# Shaping a nanobody against 8-oxo-dGTP diphosphatase

The target is 8-oxo-dGTP diphosphatase from Alphaproteobacteria: MKLNIAIGILRKKNSFLITSRPYPKNYHGYWEFPGGKVEKSEFLIEALYREIYEELSLRINLNKVIYFYSYKIKRGKIFYNLNFFLCFDWIGKIKPMEGQKFVWIKKKNFKNYKILKSNSRIILKLISFPHCH

The starting nanobody is: QVQLVESGGGLVQAGGSLRLSCAASGRTDGIVLTGWFRQAPGKERDIVAAIFFSPGQTYYADSVKGRFTISRDNAKNTVYLQMNSLKPEDTAVYYCNAHFLDPDTYPLLKSWGQGTQVTVSS

The predicted pose of the binder on its target:
């Protein structure tokens, strides 16, 4: 079984948004970039927009996203294709809609949070990514 | 507020080619992606291909990779689907779809064309 996941890395100046996983999700209390499963007959950026709106009440400007990185992981019999988008522009104020906490953190502070293992590879890519571009 | 008109469908022999067009009119400056779907009789509507207007990234269903190419002509507000090496299983009504942002903070909106028939004979 193969699942595509759309994930938003919201960037504000030198900070990135991470959200906590709320009870009763697996790994509750861990932190991740917001996102979710691409539905049938749904495009990647359509799923990105929907998941960020549903989880955070933000309307991201899809004309100002960068398809940043992707990789595959396997959990049991399921293959996950994780697709990460850098998002620089949106309308609205963060309103966690699923009971999650959120924080804006700088690259150097990722180590202070328990990040989902599935998201750890992208952090290395973010550390090497220029802030100004 | 975006209207879409498909054209370029028709009858073609297996191994042949067709070029579909999706011409957009109305408030086209807000379009963020245009995609192609297809629906065969008695089947669900499936994704075929899409083009994201920024940064121009493309997506293809596995069944059409290497055979179909999606492209965009901004001057004509038109998205094309070049379909090569056509097979009988490509027979369907092809629909284009546009997703656009309303700048007044409304949700991402969608518009559909009326469809164009593609028939591939063996």
């Amino acid at each position: 079984m193969k699942l595509n996941i759309a994930i938003g890395i919201l960037r504000k100046k030198n900070s990135f948004l991470i959200t906590s996983r709320p009870y009763p999700k697996n790994y509750h209390g861990y932190w991740e970039f917001p996102g979710g499963k691409v539905e049938k007959s749904e495009f990647l950026i359509e799923a990105l927009y929907r998941e960020i709106y549903e989880e955070l009440s933000l309307r991201i400007n899809l004309n100002k996203v960068i398809y940043f990185y992707s990789y595959k992981i396997k959990r049991g019999k399921i293959f996950y294709n994780l697709n990460f988008f850098l998002c620089f522009d949106w309308i609205g104020k963060i309103k966690p809609m699923e009971g999650q906490k959120f924080v804006w953190i700088k690259k150097k502070n990722f180590k202070n949070y328990k990040i989902l293992k599935s998201n750890s590879r992208i952090i290395l890519k973010l550390i090497s990514f220029p802030h100004c571009h | 507020q975006v209207q879409l008109v498909e054209s370029g469908g028709g009858l073609v022999q297996a191994g042949g080619s067709l070029r579909l067009s999706c011409a957009a009119s109305g408030r086209t400056d807000g379009i963020v992606l245009t995609g192609w779907f297809r629906q065969a009789p008695g089947k669900e509507r499936d994704i075929v291909a899409a083009i994201f207007f920024s940064p121009g990234q493309t997506y293809y269903a596995d069944s059409v990779k290497g055979r179909f190419t999606i492209s965009r002509d901004n001057a004509k507000n038109t998205v094309y689907l070049q379909m090569n090496s056509l097979k009988p299983e490509d027979t369907a009504v092809y629909y284009c779809n546009a997703h656009f942002l309303d700048p007044d903070t409304y949700p991402l909106l969608k518009s559909w064309g009326q469809g164009t028939q593609v028939t591939v004979s063996s």

The site combines a target helix carrying Ile45, Glu46 and Tyr49 with nearby Phe43, a loop from Arg59 to Val65, Tyr67 on a strand, and another loop from Asp89 to Ile91. All three of the nanobody's binding loops (CDRs) reach it, as does part of the framework. Residues are numbered sequentially along each chain, with no antibody scheme.

The structures and outcomes here are computational estimates, and none has been measured. Each step makes substitutions in the running best nanobody and is compared with it.

## CDR3 and the surface around target Arg59

What does Pro107Glu do to the starting design? Predicted binding is greatly improved, and this variant becomes the running best. The proline only grazes target Tyr49 and Arg59, whereas the glutamate rests against Arg59. Next door, binder Tyr106 gains contact with target Arg59 and Asp89, although binder Glu44 loses its salt bridge to target Lys40. Replacing a rigid ring with a long, flexible side chain may let the loop settle more closely.

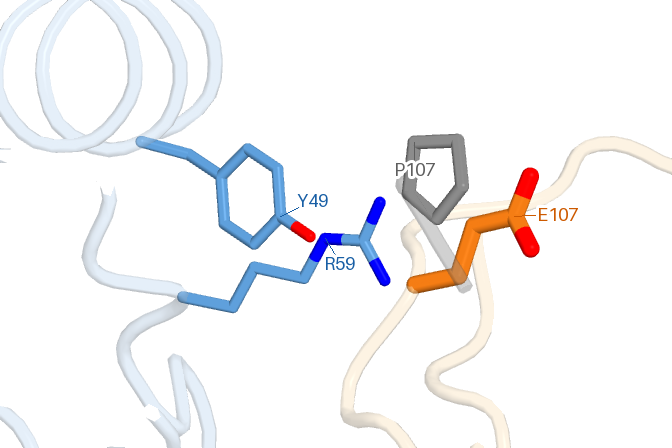
Pro107Glu beside target Tyr49 and Arg59, with the old side chain gray, the new one orange and target residues blue. Dashes in these pictures mark polar contacts in a single prediction; the description keeps to bonds found in a majority of the models.

How does Glu107Gly/Leu108Pro fare? It is computed to be strongly unfavorable and is dropped. No reliable bound arrangement emerges, so only the old contacts offer clues. Binder Leu108 lies against target Tyr49 and Leu62, and its backbone hydrogen-bonds to Tyr49. Proline could disturb that geometry, while glycine has no side chain to offer target Arg59.

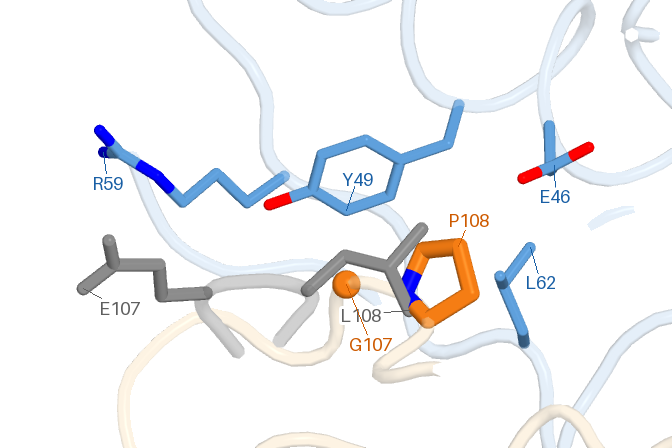
Glu107Gly/Leu108Pro with target Glu46, Tyr49, Arg59 and Leu62.

What about Tyr59Asn/Thr105Val? Predicted binding is essentially unchanged, so the running best stays. Binder position 59 has no consistent target contact in either form, and threonine and valine at 105 both just brush target Arg59 and Ile91.

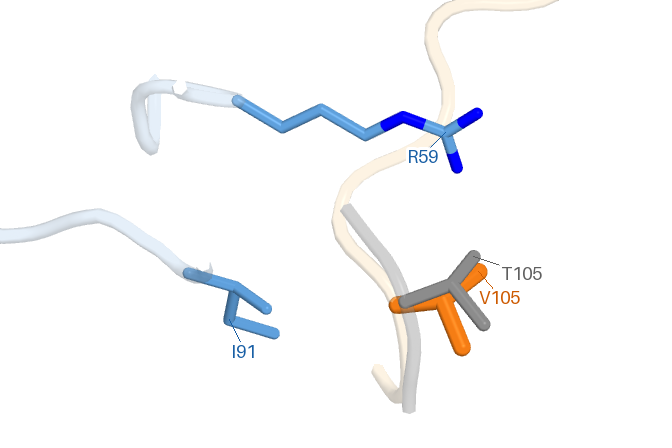
Thr105Val near target Arg59 and Ile91.

What follows from Asp104Val/Glu107Pro? The pair is predicted to be very harmful and is discarded. Binder position 104 remains at the fringe of target Ile91, while the restored proline gives up close contact with target Arg59. A new hydrogen bond from binder Tyr106 to target Asn61 does not compensate. Given the opening step, proline is the likelier cause.

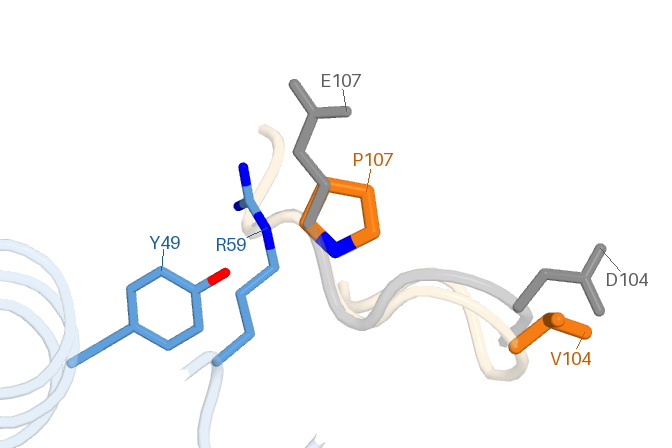
Asp104Val/Glu107Pro with target Tyr49 and Arg59.

How does the interface take Leu101Tyr/Tyr106Met? Predicted binding is reduced, and the running best stands. Binder Leu101 touches target Asn61, while Tyr101 meets target Tyr49 and Leu62 and hydrogen-bonds to the backbone of Ile60 and Leu62. Binder Met106, however, loses the old tyrosine's contacts with target Asp89 and Trp90, including a hydrogen bond to Asp89. That loss may outweigh the gains, though the substitutions are not tested separately.

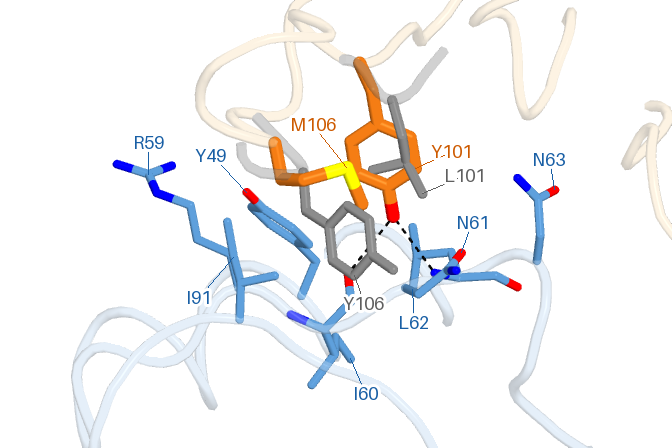
Leu101Tyr/Tyr106Met among target Tyr49, Arg59 to Asn63, and Ile91.

And Leu101Val/Glu107Arg? This pair is predicted to be harmless, but brings no gain and is not kept. Binder position 101 shifts from target Asn61 to Leu62, and binder Ser54 lets go of target Asn63. The new arginine still lies against target Arg59 despite their like charges, suggesting that reach or flexibility at 107 matters more than negative charge.

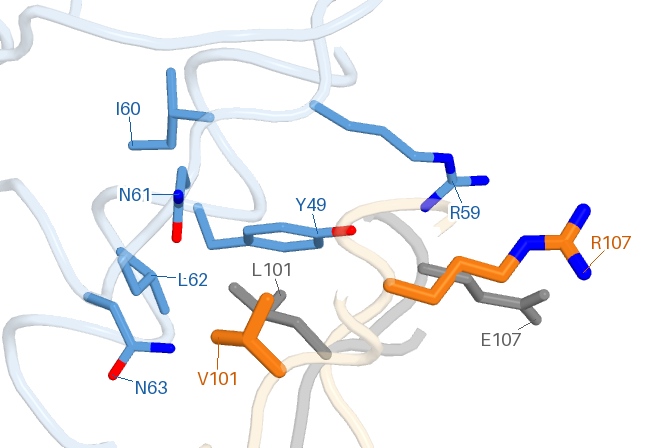
Leu101Val/Glu107Arg with target Tyr49 and Arg59 to Asn63.

## CDR1 and the middle of CDR3

Does Asp29Leu make a difference? Predicted binding is about unchanged, and the aspartate stays. It only skims target Asn63, and leucine finds no lasting contact, so the position appears peripheral.

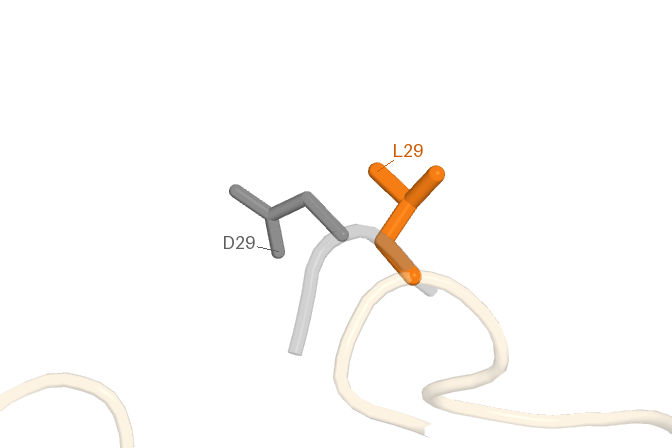
Asp29Leu, with no target residue close enough to be drawn.

What happens with His99Arg/Tyr106Gln? It is computed to be highly unfavorable and is rejected. The variant has no dependable placement on the target. In the running best, binder His99 touches target Phe43 and hydrogen-bonds to Glu46, while binder Tyr106 spreads across target Arg59, Asn61, Asp89, Trp90 and Ile91. Glutamine probably cannot replace that broad ring, but the longer arginine may also fit poorly.

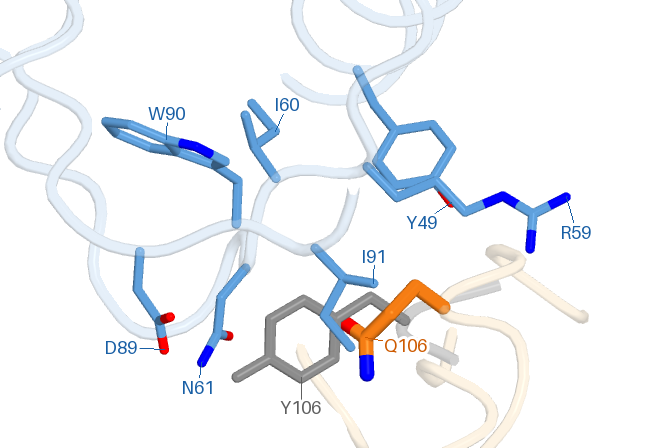
Tyr106Gln, laid onto the earlier design's pose, with target Tyr49, Arg59 to Asn61, and Asp89 to Ile91.

Where does Val32His/Asp104Ala lead? It is predicted to be neutral and is not carried forward. Like the valine, the histidine touches target Leu62, and it turns a simple contact with target Asn63 into a hydrogen bond. Other binder residues lose contacts with target Ile45, Asn63 and Tyr67, perhaps offsetting this. Binder position 104 stays marginal.

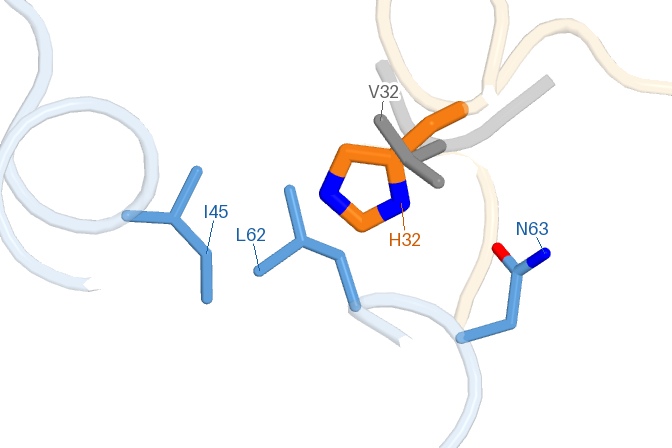
Val32His beside target Ile45, Leu62 and Asn63.

What is the effect of Thr105Gln/Tyr106Val? Predicted binding is sharply reduced, and the pair is dropped. The complex cannot be modelled with confidence. Binder Thr105 makes little contact and has already tolerated valine, so suspicion falls on 106, where a short, branched side chain is unlikely to span both target loops as tyrosine does.

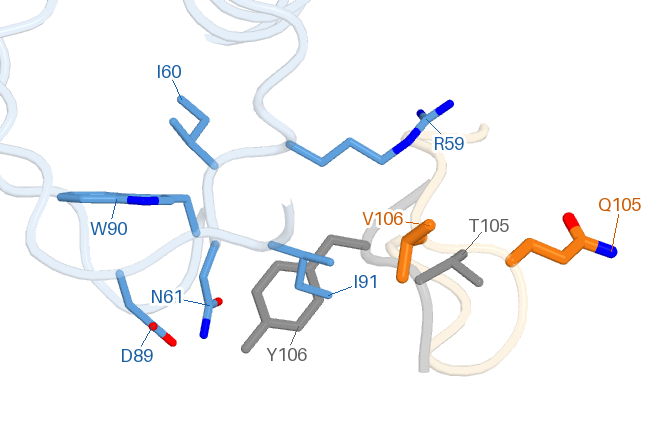
Thr105Gln/Tyr106Val with target Arg59 to Asn61 and Asp89 to Ile91.

How about Leu33Ile? It is predicted to be harmless, without displacing the running best. Both isomers sit against target Phe43 and Ile45, a hydrophobic patch that seems to accept either shape.

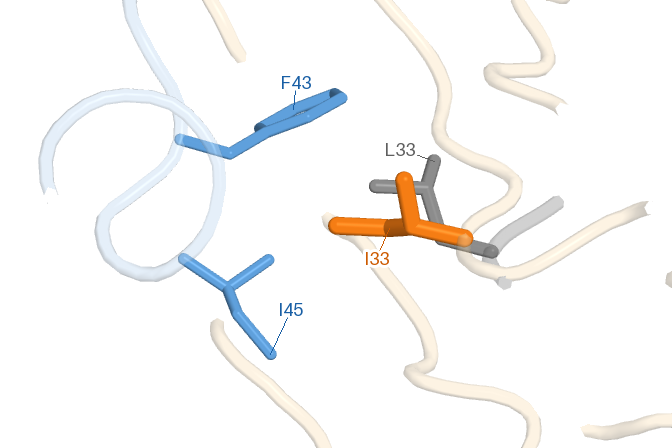
Leu33Ile against target Phe43 and Ile45.

## The target backbone from Ile60 to Val65

What comes of Ser54Asn/Phe100Trp? It is computed to be favorable, and both substitutions enter the running best. The serine hydrogen-bonds to the backbone of target Asn63, and asparagine's longer amide extends that bonding to the backbone of Leu62 and Val65. Binder Gln57 meanwhile loosens from target Tyr67. Neither aromatic residue at binder position 100 holds a target contact, making asparagine the more plausible contributor, although tryptophan could act indirectly.

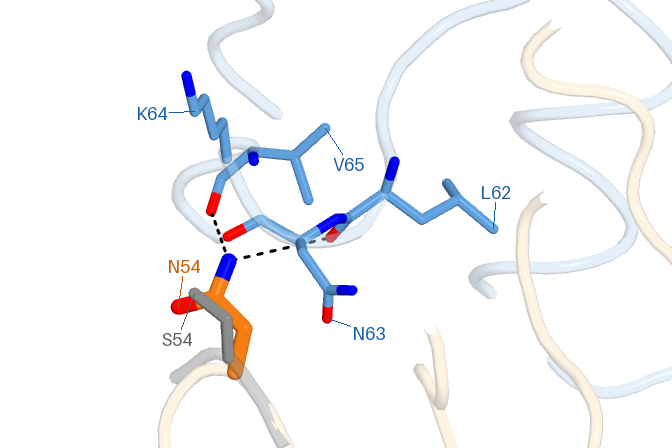
Ser54Asn alongside target Leu62, Asn63, Lys64 and Val65.

How does Phe52Val/Leu101Gln compare? Predicted binding is improved, giving a new running best. Shrinking binder residue 52 removes its contacts with target Phe43 and Ile45, while binder His99 shifts from target Glu46 toward Phe43. At binder position 101, leucine simply leans on target Asn61 and Leu62, whereas glutamine hydrogen-bonds to the backbone of Ile60 and Leu62. Those bonds may help, but tyrosine made them too in a losing pair, and a contribution from the valine cannot be excluded.

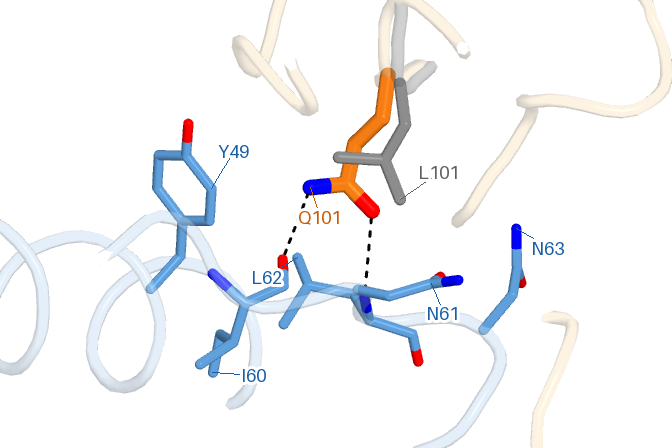
Leu101Gln with target Tyr49 and Ile60 to Asn63.

What does Gln101Asp/Asp104Trp bring? It is predicted to be severely harmful and is set aside. No trustworthy complex is available to explain why. Aspartate is shorter than glutamine and cannot donate hydrogen bonds to backbone carbonyls, which is one possible reason. The tryptophan's bulk near target Ile91 is another.

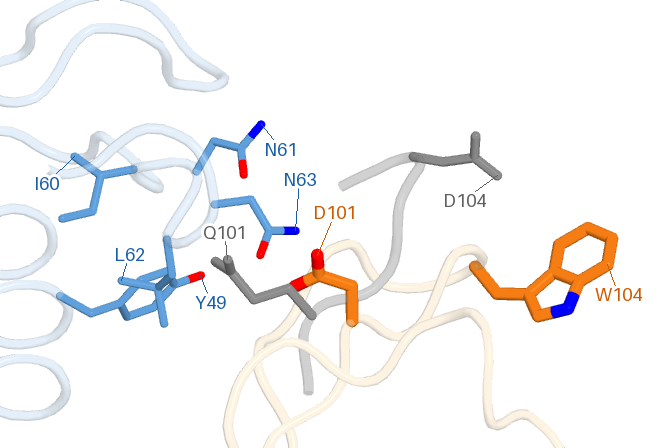
Gln101Asp/Asp104Trp with target Tyr49 and Ile60 to Asn63.

## Around target Tyr67 and Tyr49

Does Gln57Met/Asp104Thr shift the balance? Predicted binding is roughly unchanged, so neither is kept. Methionine settles against target Tyr67, which glutamine only grazes, and binder position 104 remains peripheral. Binder His99 gains a hydrogen bond to target Glu46, but binder Ile31 and Asn54 lose theirs to target Asn63 and Val65, respectively.

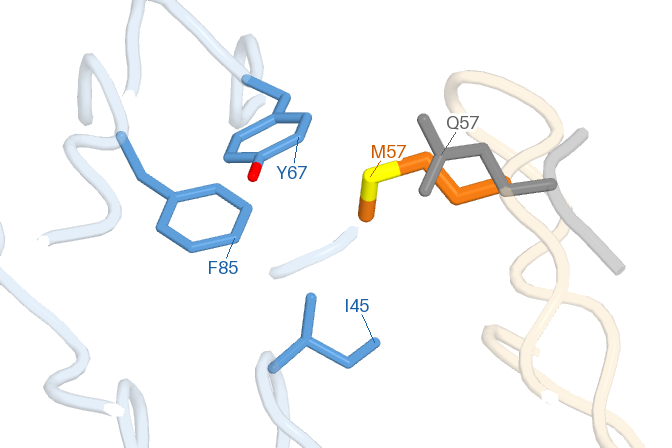
Gln57Met with target Ile45, Tyr67 and Phe85.

What does Gln57Met do alone? It is computed to be neutral, and the glutamine stays. The closer contact with target Tyr67 returns, and binder Ile31 again loses its backbone hydrogen bond to target Asn63. These effects may cancel.

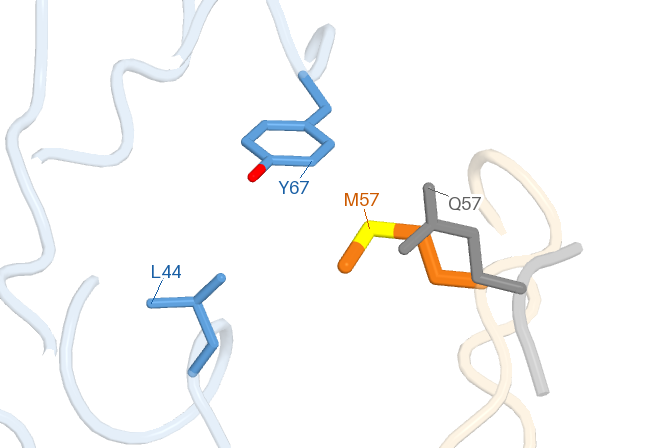
Gln57Met near target Leu44 and Tyr67.

And the combination Gln57Met/Leu109Tyr? It is predicted to be harmless but no better, leaving the running best in place. Neither side chain at binder position 109 engages the target consistently. Methionine again meets target Tyr67, while hydrogen bonds to target Asn63 and Val65 are lost elsewhere.

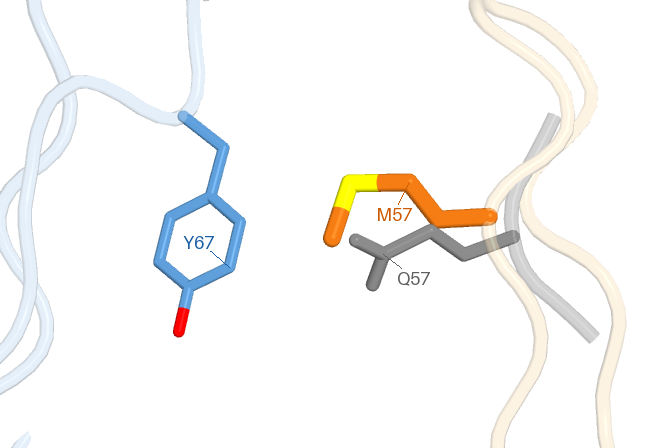
Gln57Met beside target Tyr67.

How does Ile31Leu/Leu108Thr turn out? Predicted binding is reduced, and the pair is not adopted. Binder residue 31 loses its backbone hydrogen bond to target Asn63. The small, polar threonine still touches target Tyr49, but lacks Leu108's backbone bond to it and its hydrophobic contact with target Leu62. Either substitution could be responsible, and added framework contacts with target Ser41 do not make up the difference.

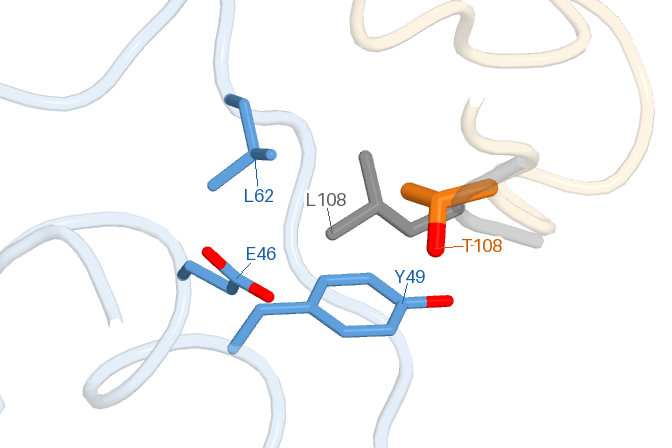
Leu108Thr with target Glu46, Tyr49 and Leu62.

## The whole interface

The best design overall carries Phe52Val/Ser54Asn/Phe100Trp/Leu101Gln/Pro107Glu. Its predicted binding is greatly improved over the start, and its interface is modelled with confidence.

Its sequence is: QVQLVESGGGLVQAGGSLRLSCAASGRTDGIVLTGWFRQAPGKERDIVAAIVFNPGQTYYADSVKGRFTISRDNAKNTVYLQMNSLKPEDTAVYYCNAHWQDPDTYELLKSWGQGTQVTVSS

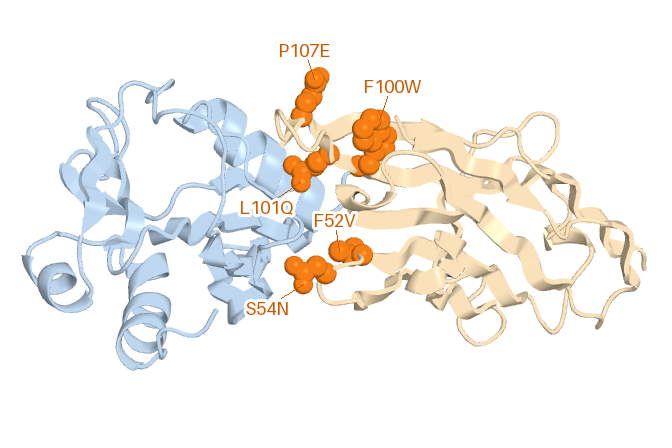
The final complex, with the target pale blue, the binder pale orange and side chains that differ from the start as orange spheres.

The predictions favor a binder anchored through CDR3. Its Tyr106 bridges the target loops bearing Arg59 and Asp89, its Leu108 covers target Tyr49 and Leu62, and its Lys110 forms a salt bridge with target Glu46. At binder position 107, a long, flexible side chain of either charge appears suitable.

They also favor amides at binder positions 54 and 101, hydrogen-bonding to the target backbone between Ile60 and Val65, though each arrived with a partner substitution. Target Phe43 and Ile45 suit hydrophobic cover, such as leucine or isoleucine at binder position 33. The changes tried at binder positions 29, 57, 59, 104, 105 and 109 offer no predicted gain.

The clearest thing to avoid in the binder is proline at 107. On the evidence of paired substitutions, the predictions also argue against replacing Tyr106, putting proline or threonine at 108, or placing aspartate at 101.